The binder covered a largely helical surface of the transcription antitermination protein NusB from unclassified Candidatus Fermentibacteria, where exposed nonpolar side chains lay among amides and charged groups.

Target sequence: MGVRNRARKFLLQARYAAMMNGDPLDNNLETLGLSARFAPPERLWIAGIARAVTENIERIDGLIEGCLENWRLERLNPLSRLLIEQALAEVLYTGTDAPVAIDEAVELAREFEGDEAAGFVNAVLDRAIASAGRPS

Starting minibinder, 94 residues: GIKRVRDVIEFDGEEVEVRVYLNLDPGPILVLAEVEVDIDDEEEEEELVRKLKKIARKVVRKYGVKPSDVSKAMFNISSPGSDPKMKRARLDED

The binder's strands lay across target Gln13, Tyr16, Ala17, Met20 and Asn21 and reached Phe112 and Glu113, while a binder loop met target Arg6, Phe10 and Arg37. Nothing was assayed, and all structures and effects on binding were computed predictions. Each mutant was compared with its parent sequence, the best design up to that point.

## Mutant 1: Tyr21Gln

Modeling suggested that, upon the Tyr21Gln substitution, the binder lost affinity for the target. On the binder's second strand, Tyr21 had rested against target Met20 and Asn21. The mutant could not be placed reliably, but glutamine may have been a poor replacement for that broad aromatic face. The parent sequence was kept.

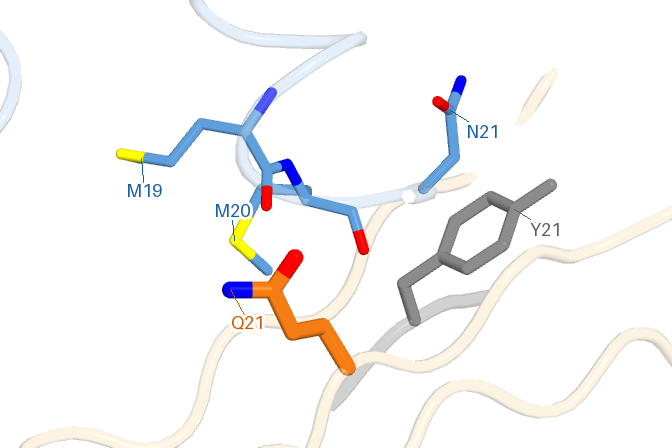
Tyr21Gln overlaid on the parent pose near target Met20 and Asn21, with the old side chain gray, the new one orange and target residues blue. Only one of the repeated predictions is pictured each time, with dashes for its possible hydrogen bonds; the text follows the consensus of the predictions, so the two can differ.

## Mutant 2: Arg4Gln, Lys72Met, Met86Arg

Under Arg4Gln, Lys72Met and Met86Arg, the interface was predicted to weaken. Binder Arg4 had hydrogen-bonded to the backbone of target Asn21, Lys72 had paired with target Glu113, and Met86 had nestled against target Leu12, Gln13 and Phe112. No dependable pose emerged. Removing polar contacts or putting charge at a packing position could each have contributed, and the set was dropped.

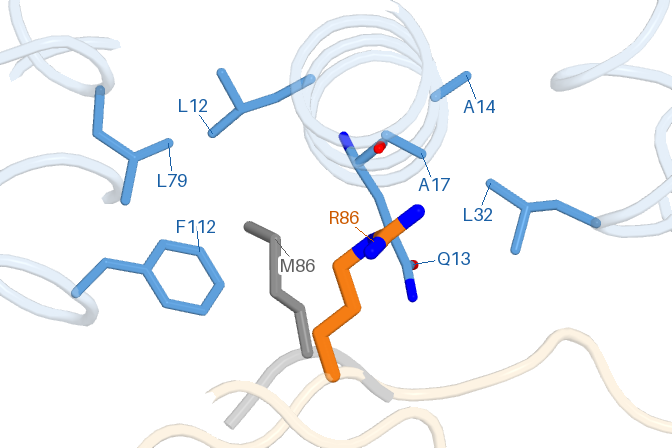
Met86Arg overlaid on the parent pose near target Leu12, Gln13 and Phe112.

## Mutant 3: Ile2Val

There was reason to expect that Ile2Val made binding stronger. On the binder's first strand, isoleucine had packed against target Met20, whereas valine, one carbon smaller, only grazed it. This lighter contact did not explain the gain. Val2 was carried forward.

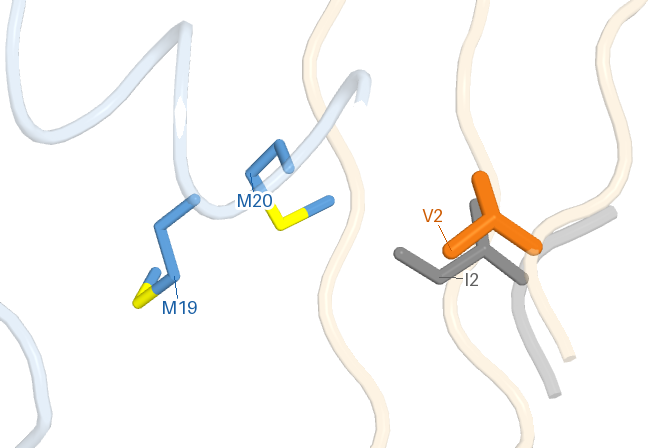
Ile2Val beside target Met19 and Met20.

## Mutant 4: Lys85Gln

Modeling suggested that Lys85Gln cost the binder much of its affinity. Lys85, on the fifth strand, had hydrogen-bonded to target Gln13 through its backbone. Glutamine could in principle do the same, and the mutant's placement was uncertain, so the loss went unexplained. Lysine stayed.

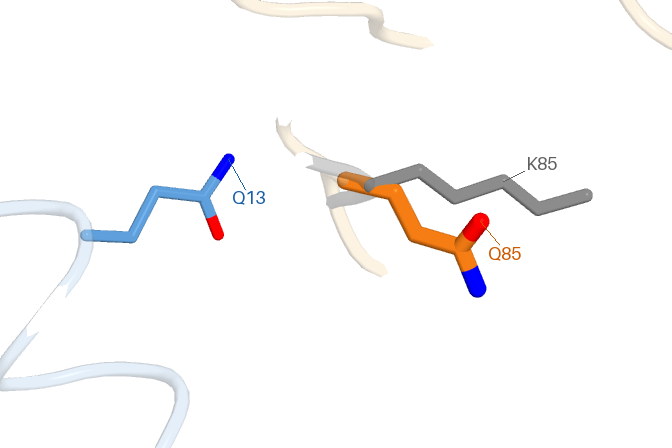
Lys85Gln overlaid on the parent pose beside target Gln13.

## Mutant 5: Arg19Met, Ser82Ala, Pro84Phe

Under Arg19Met, Ser82Ala and Pro84Phe, the computed interface became far weaker. Binder Arg19 had brushed target Thr31, the Ser82 backbone had bonded to target Arg37, and Pro84 had sat among target Phe10, Gln13, Leu32 and Arg37. A bulky ring in place of the compact proline might have disrupted this fit, but that substitution was not isolated and the pose was unreliable. None of the three was kept.

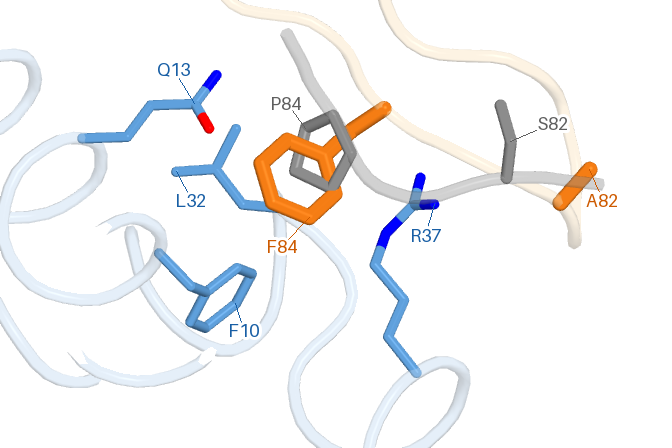
Pro84Phe and Ser82Ala with target Phe10, Gln13, Leu32 and Arg37.

## Mutant 6: Met86Arg

There was reason to expect that Met86Arg alone made binding much weaker. Methionine had extended from the fifth strand toward target Leu12, Gln13 and Phe112. Although the mutant had no trustworthy pose, this largely nonpolar site probably offered little compensation for stripping water from a charged arginine. Met86 was retained.

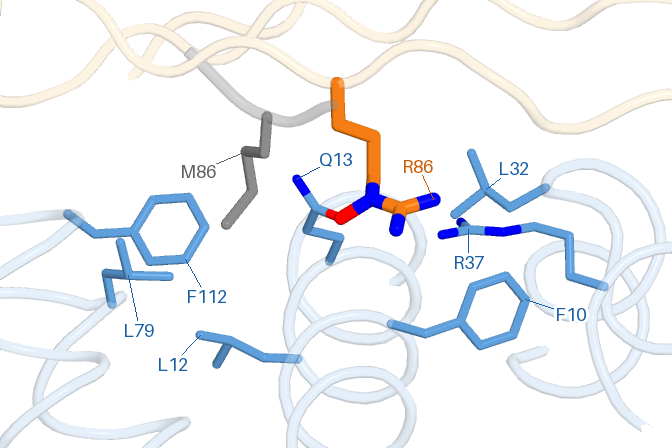
Met86Arg among target Leu12, Gln13, Leu79 and Phe112.

## Mutant 7: Pro80Asn

Modeling suggested that, upon Pro80Asn, affinity fell sharply. Pro80, in the binder's loop, had made only glancing contact with target Arg37, too little to account for the result, and the mutant could not be positioned with confidence. Proline restricts backbone rotation and may have held the loop in shape. It stayed in the parent sequence.

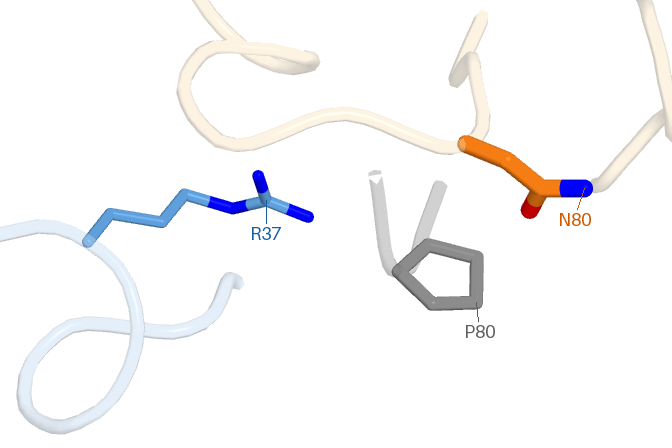
Pro80Asn overlaid on the parent pose near target Arg37.

## Mutant 8: Tyr21His, Leu32Met, Met86Asn

Under Tyr21His, Leu32Met and Met86Asn, the interface was predicted to become far weaker. Binder Tyr21 and Leu32 had together covered target Ala17, Met20 and Asn21, while Met86 had lain against target Leu12, Gln13 and Phe112. No reliable complex resulted, and the set was discarded. Lost packing at binder positions 21 and 86 would fit the earlier mutants, though the contributions could not be separated.

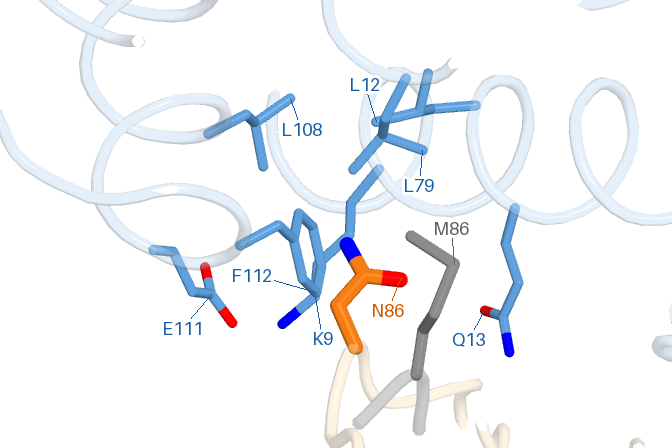
Met86Asn overlaid on the parent pose near target Leu12, Gln13 and Phe112.

## Mutant 9: Asn76Ile

There was reason to expect that Asn76Ile made binding much stronger. On the fourth strand, asparagine had packed against and hydrogen-bonded to target Gln13; isoleucine lightly touched target Gln13, Ala17 and Leu32. Nearby, the backbone bond to target Gln13 passed from binder Lys85 to Pro84, which lost its packing on that residue, and binder Met86 exchanged target Leu12 for Tyr16.

A buried amide must give up its bonds to water, so a hydrocarbon side chain may have suited these partly nonpolar surroundings better, even at the price of a hydrogen bond. Ile76 joined the parent sequence.

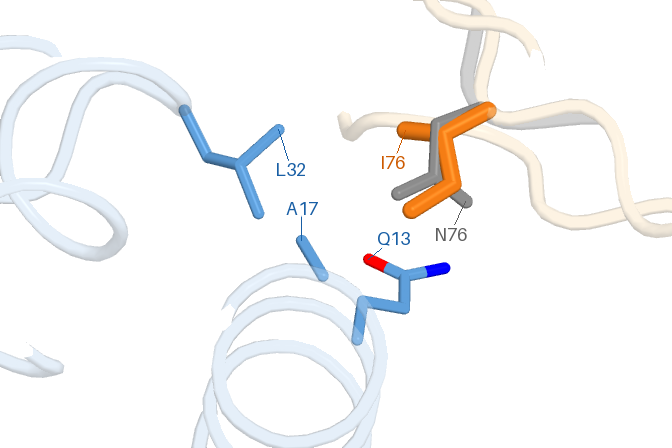
Asn76Ile with target Gln13, Ala17 and Leu32.

## Mutant 10: Ser78Asp

Modeling suggested that, upon Ser78Asp, the binder lost affinity. This fourth-strand serine had skimmed target Leu32 and Arg37, and aspartate formed a salt bridge with that arginine. The new pair perhaps failed to repay the cost of desolvating a carboxylate near a leucine. Serine was kept.

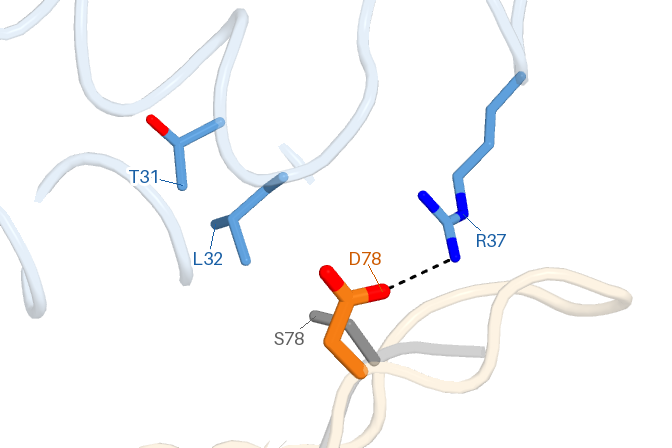
Ser78Asp near target Thr31, Leu32 and Arg37.

## Mutant 11: Leu30Tyr, Val31Trp, Lys72Arg

Under Leu30Tyr, Val31Trp and Lys72Arg, the modeled interface became much weaker. Binder Tyr30 preserved leucine's contacts with target Met20 and Pro78, Trp31 grazed target Tyr16 as well as Met20, and Arg72 kept the salt bridge to target Glu113 while adding packing. Elsewhere, binder Tyr21 gained contact with target Met20, and Arg4 lost a salt bridge to target Asp23. The extra bulk may have fitted poorly, but the contacts gave no clear cause. The set was rejected.

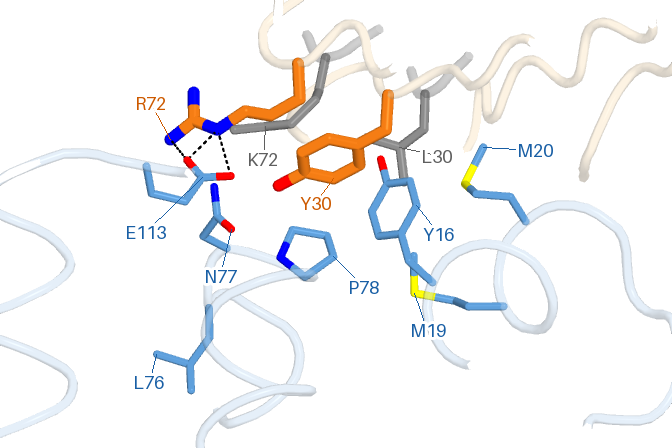
Leu30Tyr and Lys72Arg with target Met20, Pro78 and Glu113.

## Mutant 12: Arg4Lys, Ser78Val, Ser82Gln

There was reason to expect that Arg4Lys, Ser78Val and Ser82Gln together strengthened binding. Binder Lys4 still bonded to the backbone of target Asn21, though without the bridge to target Asp23. Val78 brushed target Thr31 and Leu32, and Gln82 maintained the backbone bond to target Arg37.

That arginine lost contacts with binder Ser79 and Pro84 but gained a bond to the Gly81 backbone and a salt bridge with Asp83. Binder Glu34 also gained a hydrogen bond to target Asn21. These rearrangements may have helped, although no single substitution could be credited. All three were carried forward.

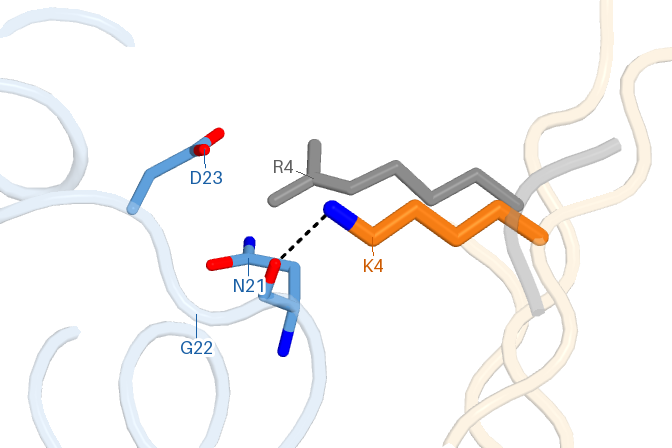
Arg4Lys beside target Asn21, Gly22 and Asp23.

## Mutant 13: Asp83Leu

Modeling suggested a large loss of affinity upon Asp83Leu. The loop aspartate had formed salt bridges with target Arg6 and Arg37. Leucine instead lay against both arginines and target Phe38, while binder Leu30 gained contact with target Pro78. Added packing apparently could not replace charge pairing at this positive patch, and Asp83 stayed.

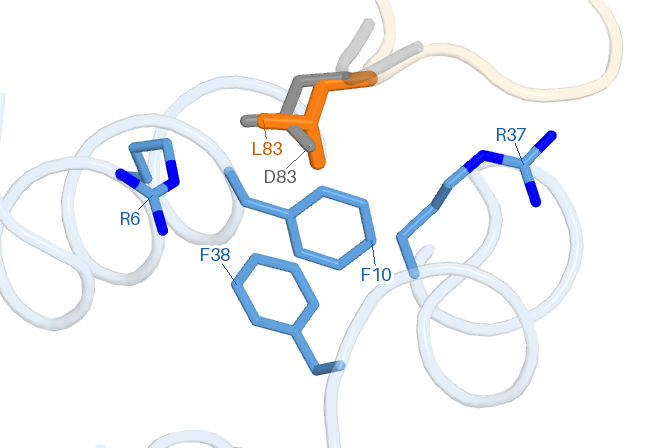
Asp83Leu among target Arg6, Phe10, Arg37 and Phe38.

## Mutant 14: Lys4Leu, Leu30Ile, Gln82Lys

Under Lys4Leu, Leu30Ile and Gln82Lys, the interface was expected to weaken greatly. Binder Leu4, lacking a side-chain donor, lost the bond to target Asn21 and found no lasting partner. Ile30 reached target Pro78 as well as Met20, binder Leu32 gained target Tyr16, and Lys82 kept the backbone bond to target Arg37. Either the missing hydrogen bond or a positive charge near that arginine could have been responsible. None was adopted.

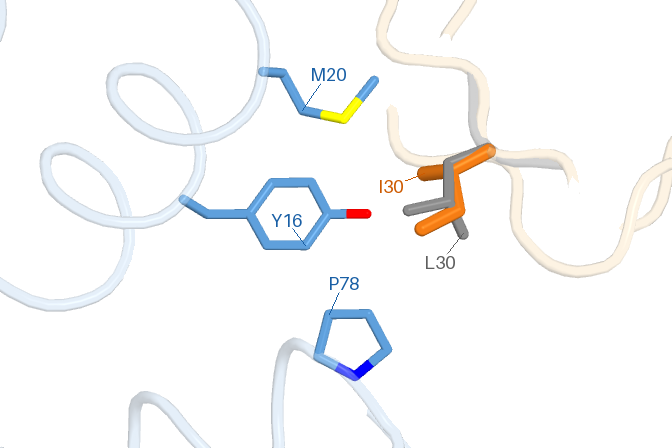
Leu30Ile with target Tyr16, Met20 and Pro78.

## Mutant 15: Asp83Asn

There was reason to expect that Asp83Asn made binding far weaker. A hydrogen bond to target Arg6 replaced the salt bridges, and the backbone bond to target Arg37 shifted from binder Gly81 to Ser79. Because asparagine nearly matches aspartate in shape, this result, together with Asp83Leu, pointed to a need for negative charge. Aspartate was retained.

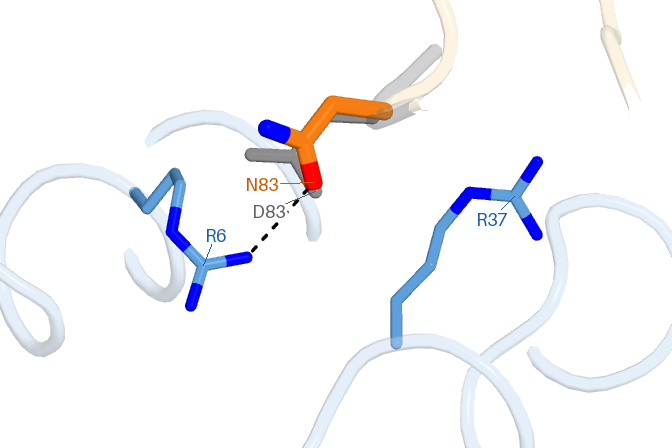
Asp83Asn with target Arg6 and Arg37.

## Mutant 16: Arg88Met

Modeling suggested that, upon Arg88Met, the binder lost much of its affinity. On the fifth strand, arginine had only skirted target Phe112 and Glu113, whereas methionine settled against target Leu79 and Phe112. Binder Asn23 and Leu30 also gained packing, but Lys72 lost its bridge to target Glu113 and Met86 its contact with target Tyr16. The new packing may have come at the expense of more valuable neighboring interactions. Arg88 was kept.

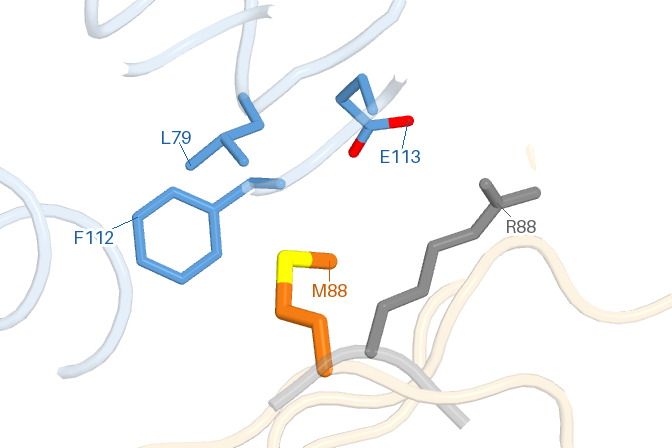
Arg88Met near target Leu79, Phe112 and Glu113.

## What the predictions favored

The best design was mutant 12, carrying Ile2Val, Arg4Lys, Asn76Ile, Ser78Val and Ser82Gln. Its interface was modeled with confidence, and its predicted binding was far better than that of the starting design.

Final sequence: GVKKVRDVIEFDGEEVEVRVYLNLDPGPILVLAEVEVDIDDEEEEEELVRKLKKIARKVVRKYGVKPSDVSKAMFIIVSPGQDPKMKRARLDED

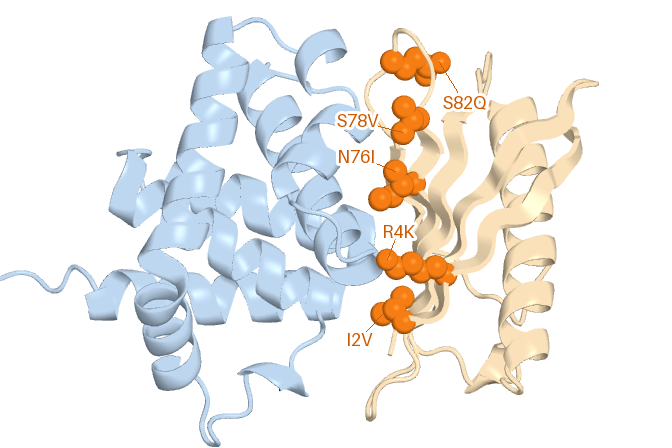
The whole final complex, with the target pale blue, the binder pale orange and side chains that differ from the start as orange spheres.

The predictions favored a nonpolar sheet face, with binder Tyr21, Leu30, Leu32, Met74 and Ile76 against the target's helices and Met86 among target Gln13, Tyr16, Leu79 and Phe112. Isoleucine in place of asparagine at binder position 76 gave the clearest gain, and valine was preferred to isoleucine at position 2.

Around this face, they favored matched polar groups, above all a negative charge at binder position 83 for target Arg6 and Arg37. Binder Lys72 paired with target Glu113, and Lys4 and Glu34 bonded to target Asn21, though none of these three was tested alone. In the binder's loop, Pro84 supplied compact packing, while Pro80, like Lys85 and Arg88 on the next strand, was best left in place despite little side-chain contact.

The predictions disfavored charged or polar replacements for binder Met86, glutamine at 21, aspartate at 78, neutral residues at 83, and joint enlargement of positions 30, 31 and 72. An added contact was not in itself a sign of improvement on this surface, especially when an existing charge pair was lost.